# Nanobody contacts with ribosomal protein bS6

The target is bacterial small ribosomal subunit protein bS6.

Target sequence: MRNYEIMFIVRPTLGEDEVKKVVKDFSDIITKNGGKVTKEENMGQRELAYEIKDFKSGYYFVFEVEAKDNKAIKEFDRLALINNDIVRHLITKVEE

Starting nanobody, numbered sequentially along the chain: EVQLVESGGGLVQAGGSLRLSCVASGISIRNLYMAWYRQPPGNERDWVATILRRGTGYADSVKGRFTVSRDNAKNTLYLQMNSLEPEDTATYYCWDFGNNIWGQGTLVTVSS

In silico complex, binder last:
């Protein structure tokens, strides 16, 4: 069993319902691909370390993910890279 | 007041190692989301490594050579840098995502 923590940033121009949909969609990507989102953290709107795609802030979320393999995180990664609502994402692995 | 102070920078020859420290005060680093960034001379800050609650992630340029870790007892974030290259020359900063706080930086110079 592998453990990951995924941080992702949703563009700040979306309304609350739109942000919730983006978060739900990416949670579903994990579950549809054999992963489990064991915790979801909403960190709120925060400044970026530097301007990305003309944004200086975004809505930060962290998923804690448990999975038997890397299928779910690879699909998350692929879809996050092409989604215009995701400013940046980072997949980290928990080393035990 | 929350403060982050980096140390451990210096001059090192290529192939060498350094360990940077980032000491936090005014807040416990336990379970904080933190990162290392670096700013090469005349360039913008570049992401180096991140530690979330327990997970770690690295920029491709440092993967396998750098390791981020934390010591909760010392309230300190570390960056172990091995196999250093001249391209690693930069001022290194630690950053606390949750409070959007930067340290003042520590200079690392890698000579050929």
């Amino acid at each position: 069993m592998r453990n990951y923590e995924i941080m992702f940033i949703v563009r700040p121009t979306l309304g609350e319902d739109e942000v919730k949909k983006v978060v739900k969609d990416f949670s579903d990507i994990i579950t549809k691909n054999g992963g489990k989102v064991t915790k979801e953290e909403n960190m709120g709107q925060r400044e970026l370390a530097y301007e990305i795609k003309d944004f200086k802030s975004g809505y930060y979320f962290v998923f804690e993910v448990e999975a038997k393999d890397n299928k779910a995180i690879k699909e998350f990664d692929r879809l996050a890279l092409i989604n215009n609502d995701i400013v940046r994402h980072l997949i980290t692995k928990v080393e035990e | 007041e929350v403060q982050l102070v980096e140390s451990g920078g210096g001059l090192v020859q290529a192939g060498g190692s350094l360990r940077l420290s980032c000491v936090a005060s005014g807040i416990s680093i336990r379970n904080l989301y933190m990162a290392w960034y670096r700013q090469p001379p005349g360039n913008e800050r570049d992401w180096v490594a991140t530690i979330l609650r327990r997970g770690t992630g690295y920029a491709d340029s440092v993967k396998g050579r750098f390791t981020v870790s934390r010591d909760n007892a010392k309230n300190t974030l570390y960056l172990q840098m091995n196999s250093l290259e001249p391209e690693d020359t930069a001022t290194y900063y630690c950053w606390d995502f949750g409070n959007n706080i930067w340290g003042q930086g520590t200079l690392v110079t890698v000579s050929s």

All structures and binding outcomes here are computed predictions, untested by experiment.

## CDR1, CDR2 and the target's strands

Changing the binder's R to S at position 30 gives no predicted change in binding. Neither side chain keeps a steady contact with the target, and the starting sequence remains the working design.

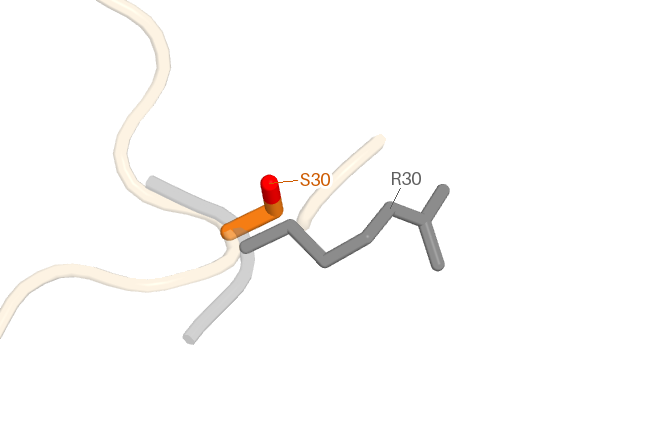
R to S at position 30, with the old side chain gray and the new one orange; target residues, blue in close-ups, are too distant to appear. These views use one predicted model apiece and draw its polar contacts as dashes; only those that persist from model to model count as bonds in the text.

The mutant bearing L to F at position 52, G to Q at 55, G to Q at 57 and F to K at 97 is predicted to fall far short of the working design. Originally, L52 rests against target E5 and T92, the G55 backbone hydrogen-bonds to target E5, G57 grazes target T92, and F97 meets target M7. The mutant has no reliable pose, and this comparison cannot apportion blame.

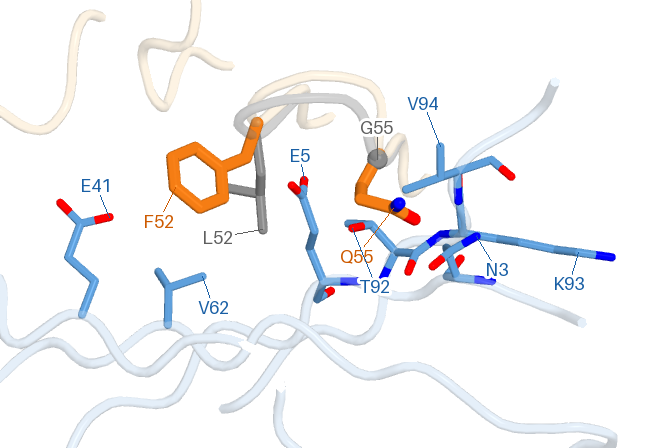
L to F at 52 and G to Q at 55, overlaid on the earlier pose near target E5, T92 and K93.

If L to F at position 52 is made alone, binding is likely to be far poorer. Again the complex cannot be modelled with confidence. The space leucine fills beside target E5 and T92 may be too small for a rigid ring.

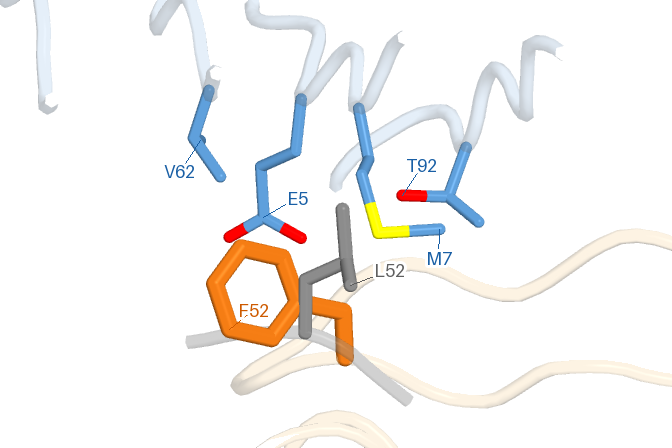
L to F at 52, with target E5, M7, V62 and T92.

Versus the working design, a mutant with R to M at position 54, G to N at 57, W to I at 95 and F to Y at 97 is predicted to bind far worse. Binder R54 forms a salt bridge with target E96, lies against V94 and reaches E5 through its backbone, while binder W95 covers target L48 and A49. Methionine cannot supply that charge, and isoleucine offers less surface. With no dependable pose, however, no single change can be held responsible.

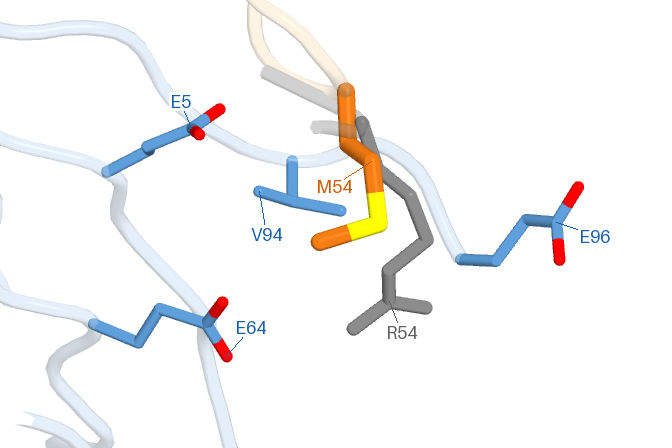
R to M at 54, with target E5, V94 and E96.

W in place of L, the change L to W at position 52, yields a far worse predicted binder. No convincing pose emerges, consistent with a second aromatic side chain overfilling the space at target E5 and T92.

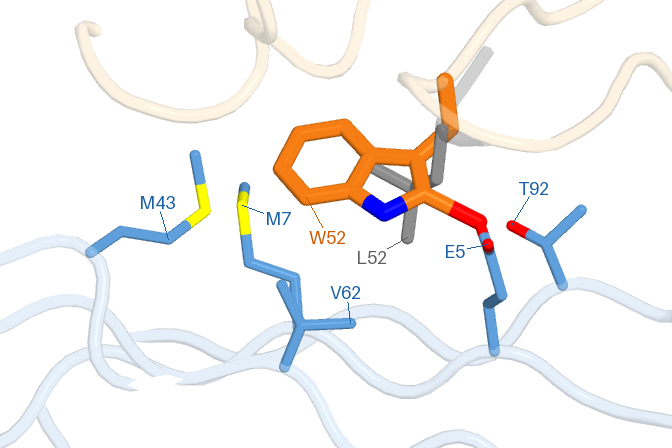
L to W at 52, with target E5, M7 and T92.

## The target's R46–E47 and E5 regions

The binder bearing N to Q at position 100 is predicted to outperform the working design, and replaces it. Binder N100 touches and hydrogen-bonds to target E47. Q100 lies along both target R46 and E47 and bonds to the E47 backbone, a reach its extra methylene may allow.

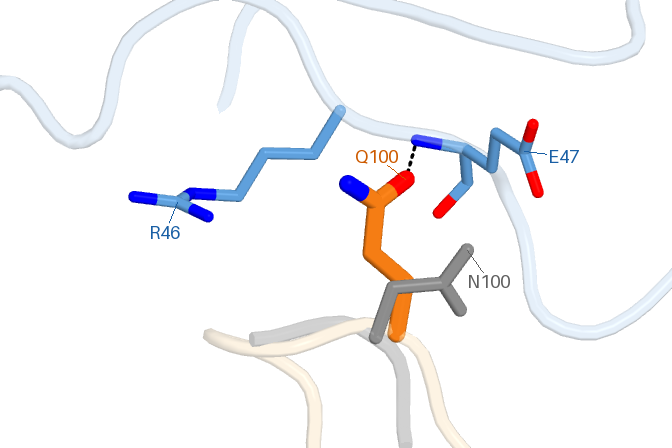
N to Q at 100, with target R46 and E47.

If N to S at position 31, R to H at 53, T to K at 56 and G to N at 98 are made together, binding is likely to be better, and all are carried forward. Position 31 makes no lasting contact either way. H53 gives up arginine's salt bridges to target E41 and E64, but also its proximity to the like-charged target K39. Backbone hydrogen bonds persist from binder positions 53, 56 and 98 to target E5, K93 and R46, respectively. Relief of repulsion may contribute, although no change is isolated.

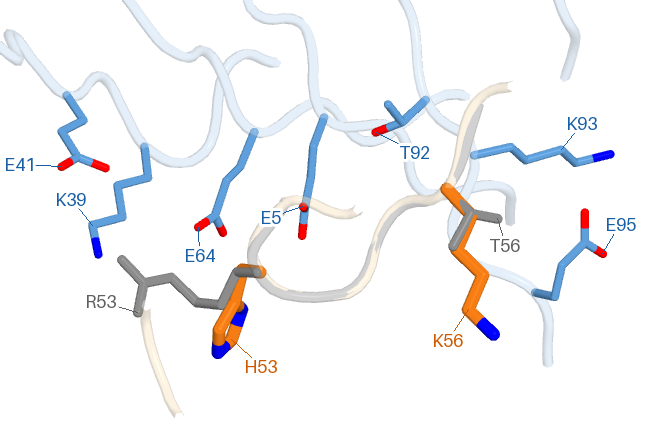
R to H at 53 and T to K at 56, with target E5, K39, E41, E64 and K93.

Versus the working design, G to D at position 55 is predicted to bind far worse. The glycine backbone bonds to target E5, whereas the mutant finds no trustworthy pose. Aspartate adds both bulk and negative charge near that glutamate, and either could interfere.

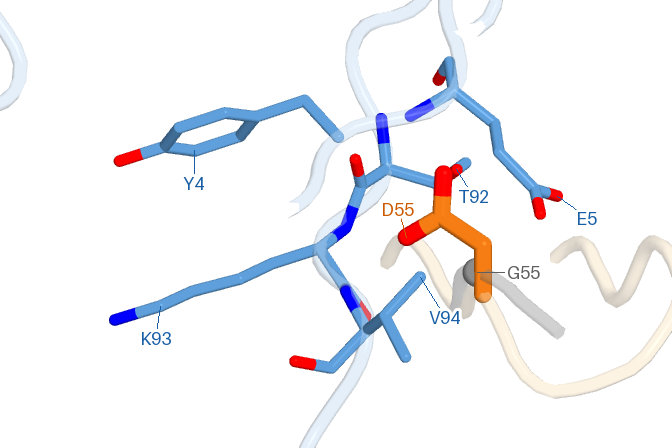
G to D at 55, overlaid on the earlier pose near target E5, T92 and K93.

Changing L to I at position 52 gives a worse predicted binder. Both isomers touch target E5, M7 and T92, so the contacts do not explain the loss. Together with the aromatic mutants, it suggests that the site is sensitive to shape as well as size.

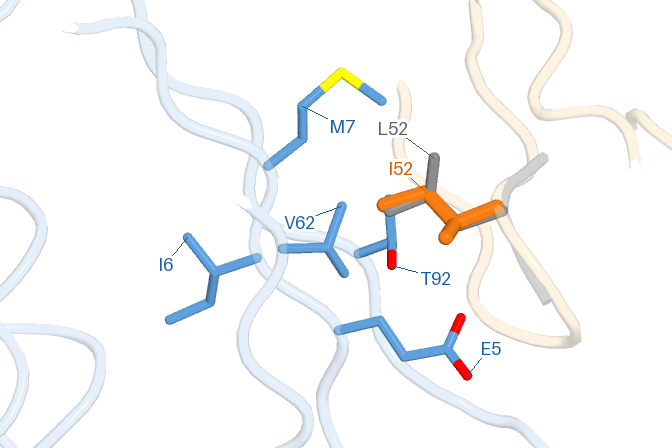
L to I at 52, with target E5, M7 and T92.

## The target's M7, M43 and V62 surface

The binder bearing Y to M at position 33 is predicted to perform like the working design, which keeps tyrosine. Y33 spans target M7, E41, M43 and V62 and hydrogen-bonds to E41. M33 retains only M43 and V62, but binder H53 picks up a hydrogen bond to E41, perhaps compensating.

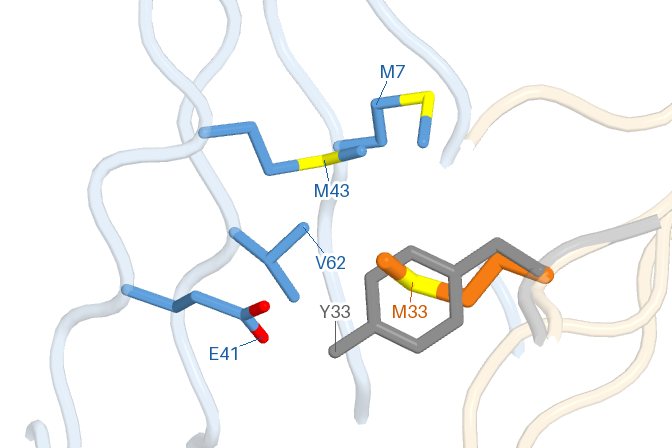
Y to M at 33, with target M7, E41, M43 and V62.

If Y to M at position 33, H to N at 53, N to L at 98 and Q to W at 100 are combined, binding is likely to be far poorer. The pose shifts, leaving M33 on target M7 alone. N53 adds a hydrogen bond to target E5, L98 trades the backbone bond to target R46 for contact with M43, and W100 leaves target R46 and E47 for I9, L48 and I52.

Elsewhere, binder T50 gains target T92 and binder F97 gains target L90, but the framework loses its hold: Y37 parts from target A49 and Y50, and W47 from target L90. The new hydrophobic contacts apparently fail to repay this displacement, whose individual cause is unresolved.

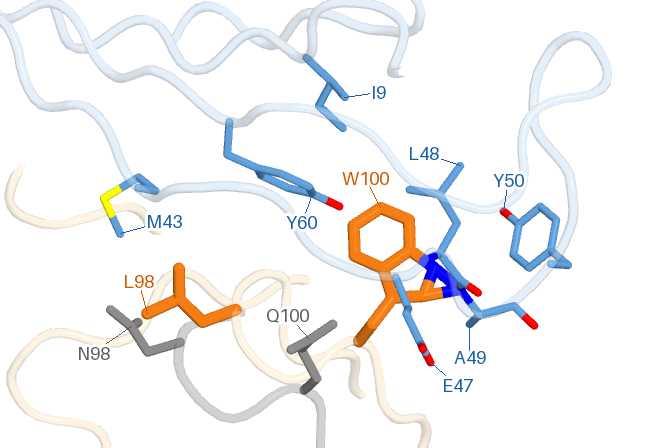
Q to W at 100 and N to L at 98, with target I9, M43, E47 and L48.

## The CDR2 backbone beside target E5 and K93

Versus the working design, G to K at position 55 is predicted to bind far worse. No reliable pose replaces the one in which glycine bonds to target E5. Because opposite charges give the same outcome, repulsion alone is an unlikely explanation.

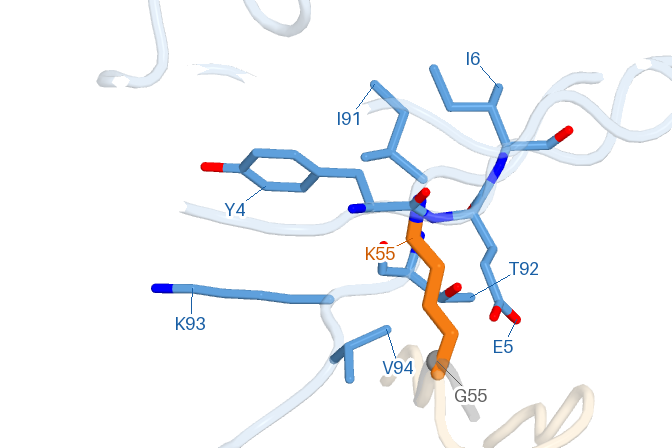
G to K at 55, overlaid on the earlier pose near target E5, T92 and K93.

Changing G to Q at position 55 produces a far worse predicted binder, also without a credible pose. Even a neutral side chain is disfavored. The approach to target E5 probably requires either glycine's small size or a backbone conformation that other residues rarely adopt.

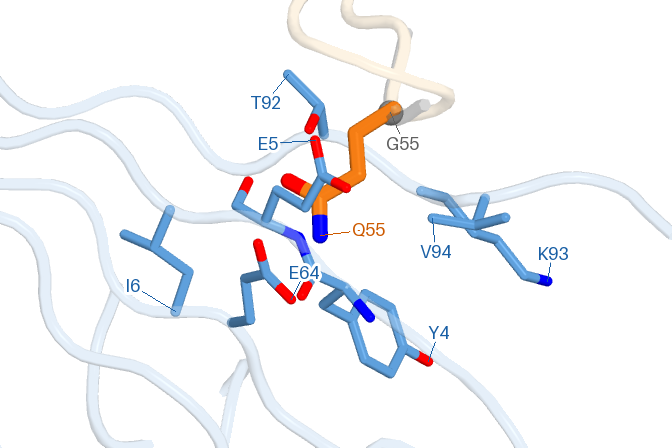
G to Q at 55, overlaid on the earlier pose near target E5, T92 and K93.

The binder bearing K to A at position 56 is predicted to underperform the working design. Binder K56 pairs with target K93 through a hydrogen bond between their backbones. A56 loses this bond and only brushes target T92 and K93, suggesting that the side chain helps position the main chain.

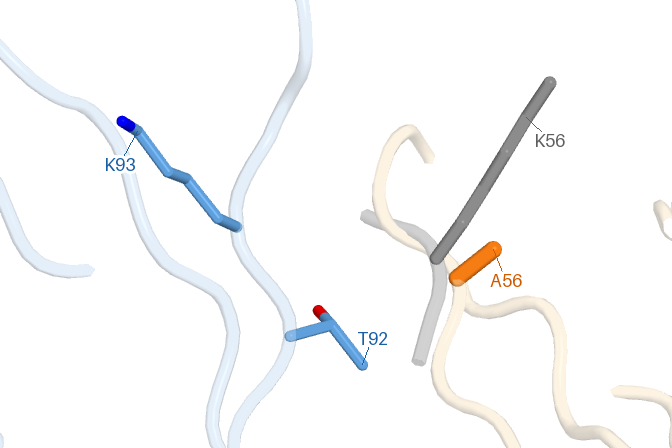
K to A at 56, with target T92 and K93.

If K to M at position 56 is made, binding is likely to be comparable, and lysine stays. Methionine preserves the backbone bond to target K93, as threonine does in the starting design. Some bulk beyond alanine therefore seems to matter more than charge.

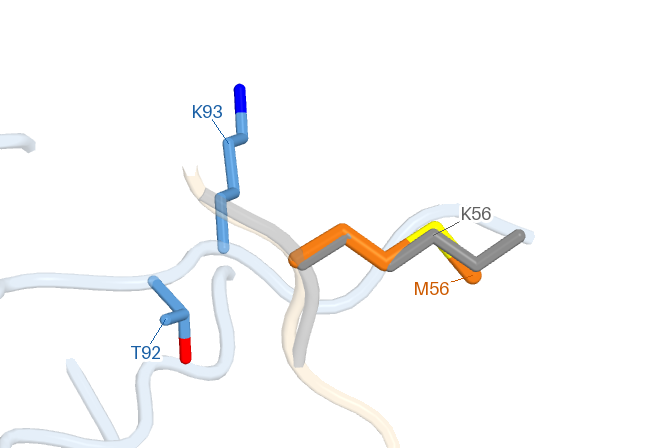
K to M at 56, with target T92 and K93.

## The target's E47–A49 and L90 regions

Versus the working design, Q to G at position 100 is predicted to bind better, and is adopted. Glycine gives up glutamine's packing on target R46 and E47 and its hydrogen bond, remaining only marginally in touch with E47. Meanwhile, binder W95 gains contact with target L48, and binder F97 with target L90. Since glutamine and glycine each improve on their predecessor, size alone explains little; how the whole CDR3 loop settles may matter more.

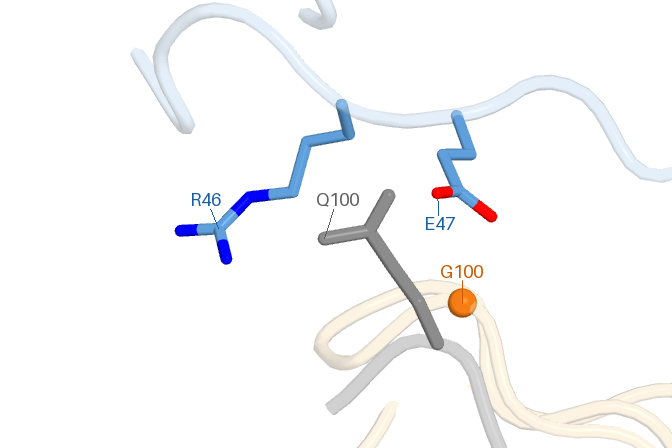
Q to G at 100, with target R46 and E47.

Changing W to M at position 95 makes a worse predicted binder. Tryptophan covers target E47, L48 and A49, whereas methionine reaches only A49, and binder F97 loses target Y60. The broad ring probably both covers this stretch and supports the neighboring phenylalanine.

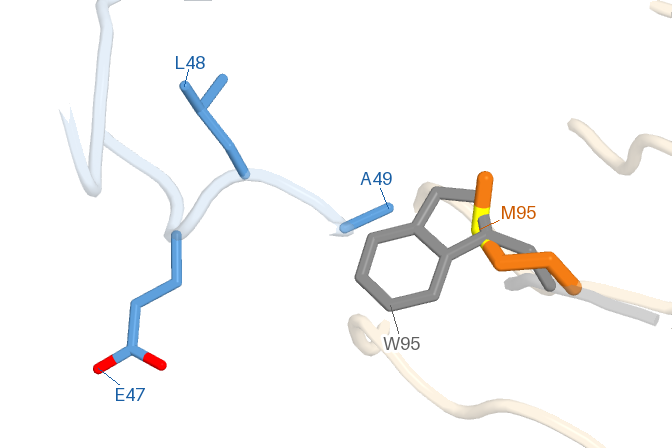
W to M at 95, with target E47, L48 and A49.

The binder bearing G to E at position 57 is predicted to match the working design, and is not retained. Glycine only skims target I91 and T92. Glutamate lies against target L90 and T92, but binder F97 loses L90, so the gain and loss may cancel.

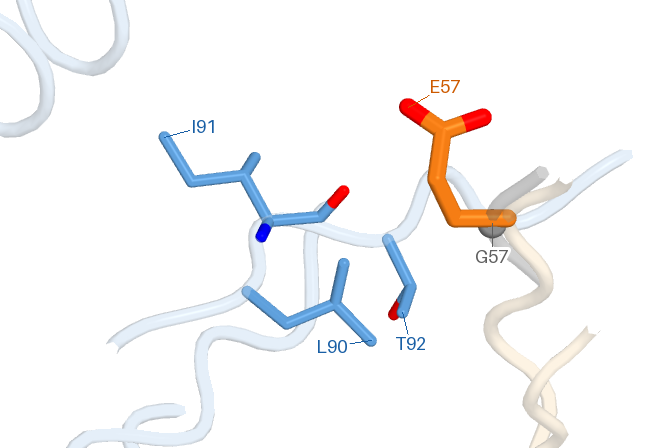
G to E at 57, with target L90, I91 and T92.

## The complete interface

The best design carries N to S at position 31, R to H at 53, T to K at 56, G to N at 98 and N to G at 100. Its interface is confidently modelled, and it is predicted to bind far better than the starting nanobody.

Final sequence: EVQLVESGGGLVQAGGSLRLSCVASGISIRSLYMAWYRQPPGNERDWVATILHRGKGYADSVKGRFTVSRDNAKNTLYLQMNSLEPEDTATYYCWDFNNGIWGQGTLVTVSS

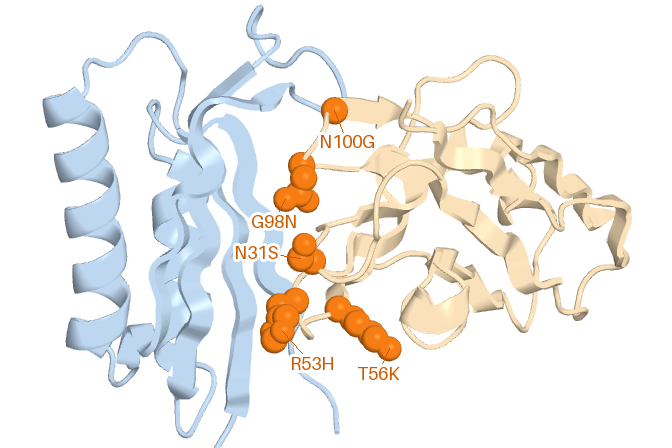
The final complex, with the target pale blue, the binder pale orange and side chains that differ from the start as orange spheres.

The predictions favor a closely fitted CDR2, with leucine at 52 against target E5, M7 and T92, and glycine at 55. The backbones of binder residues 53–55 bond to target E5, while a side chain such as lysine or methionine at 56 accompanies backbone pairing with target K93. Binder R54 supplies a salt bridge to target E96, although its contribution is not isolated.

In CDR3, they favor tryptophan at 95 over target E47–A49 and glycine at 100, with F97 meeting target M7, Y60 and L90 and the N98 backbone bonding to target R46. Tyrosine or methionine at 33 covers target M43 and V62. Binder Y37 and W102 meet target A49, and binder W47 and T50 meet target L90. Positions 30 and 57 tolerate the single changes tried.

The predictions disfavor aromatic rings or isoleucine at 52, any tested side chain at 55, alanine at 56, methionine at 95, and combinations that gain hydrophobic contacts while pulling the framework away from the target.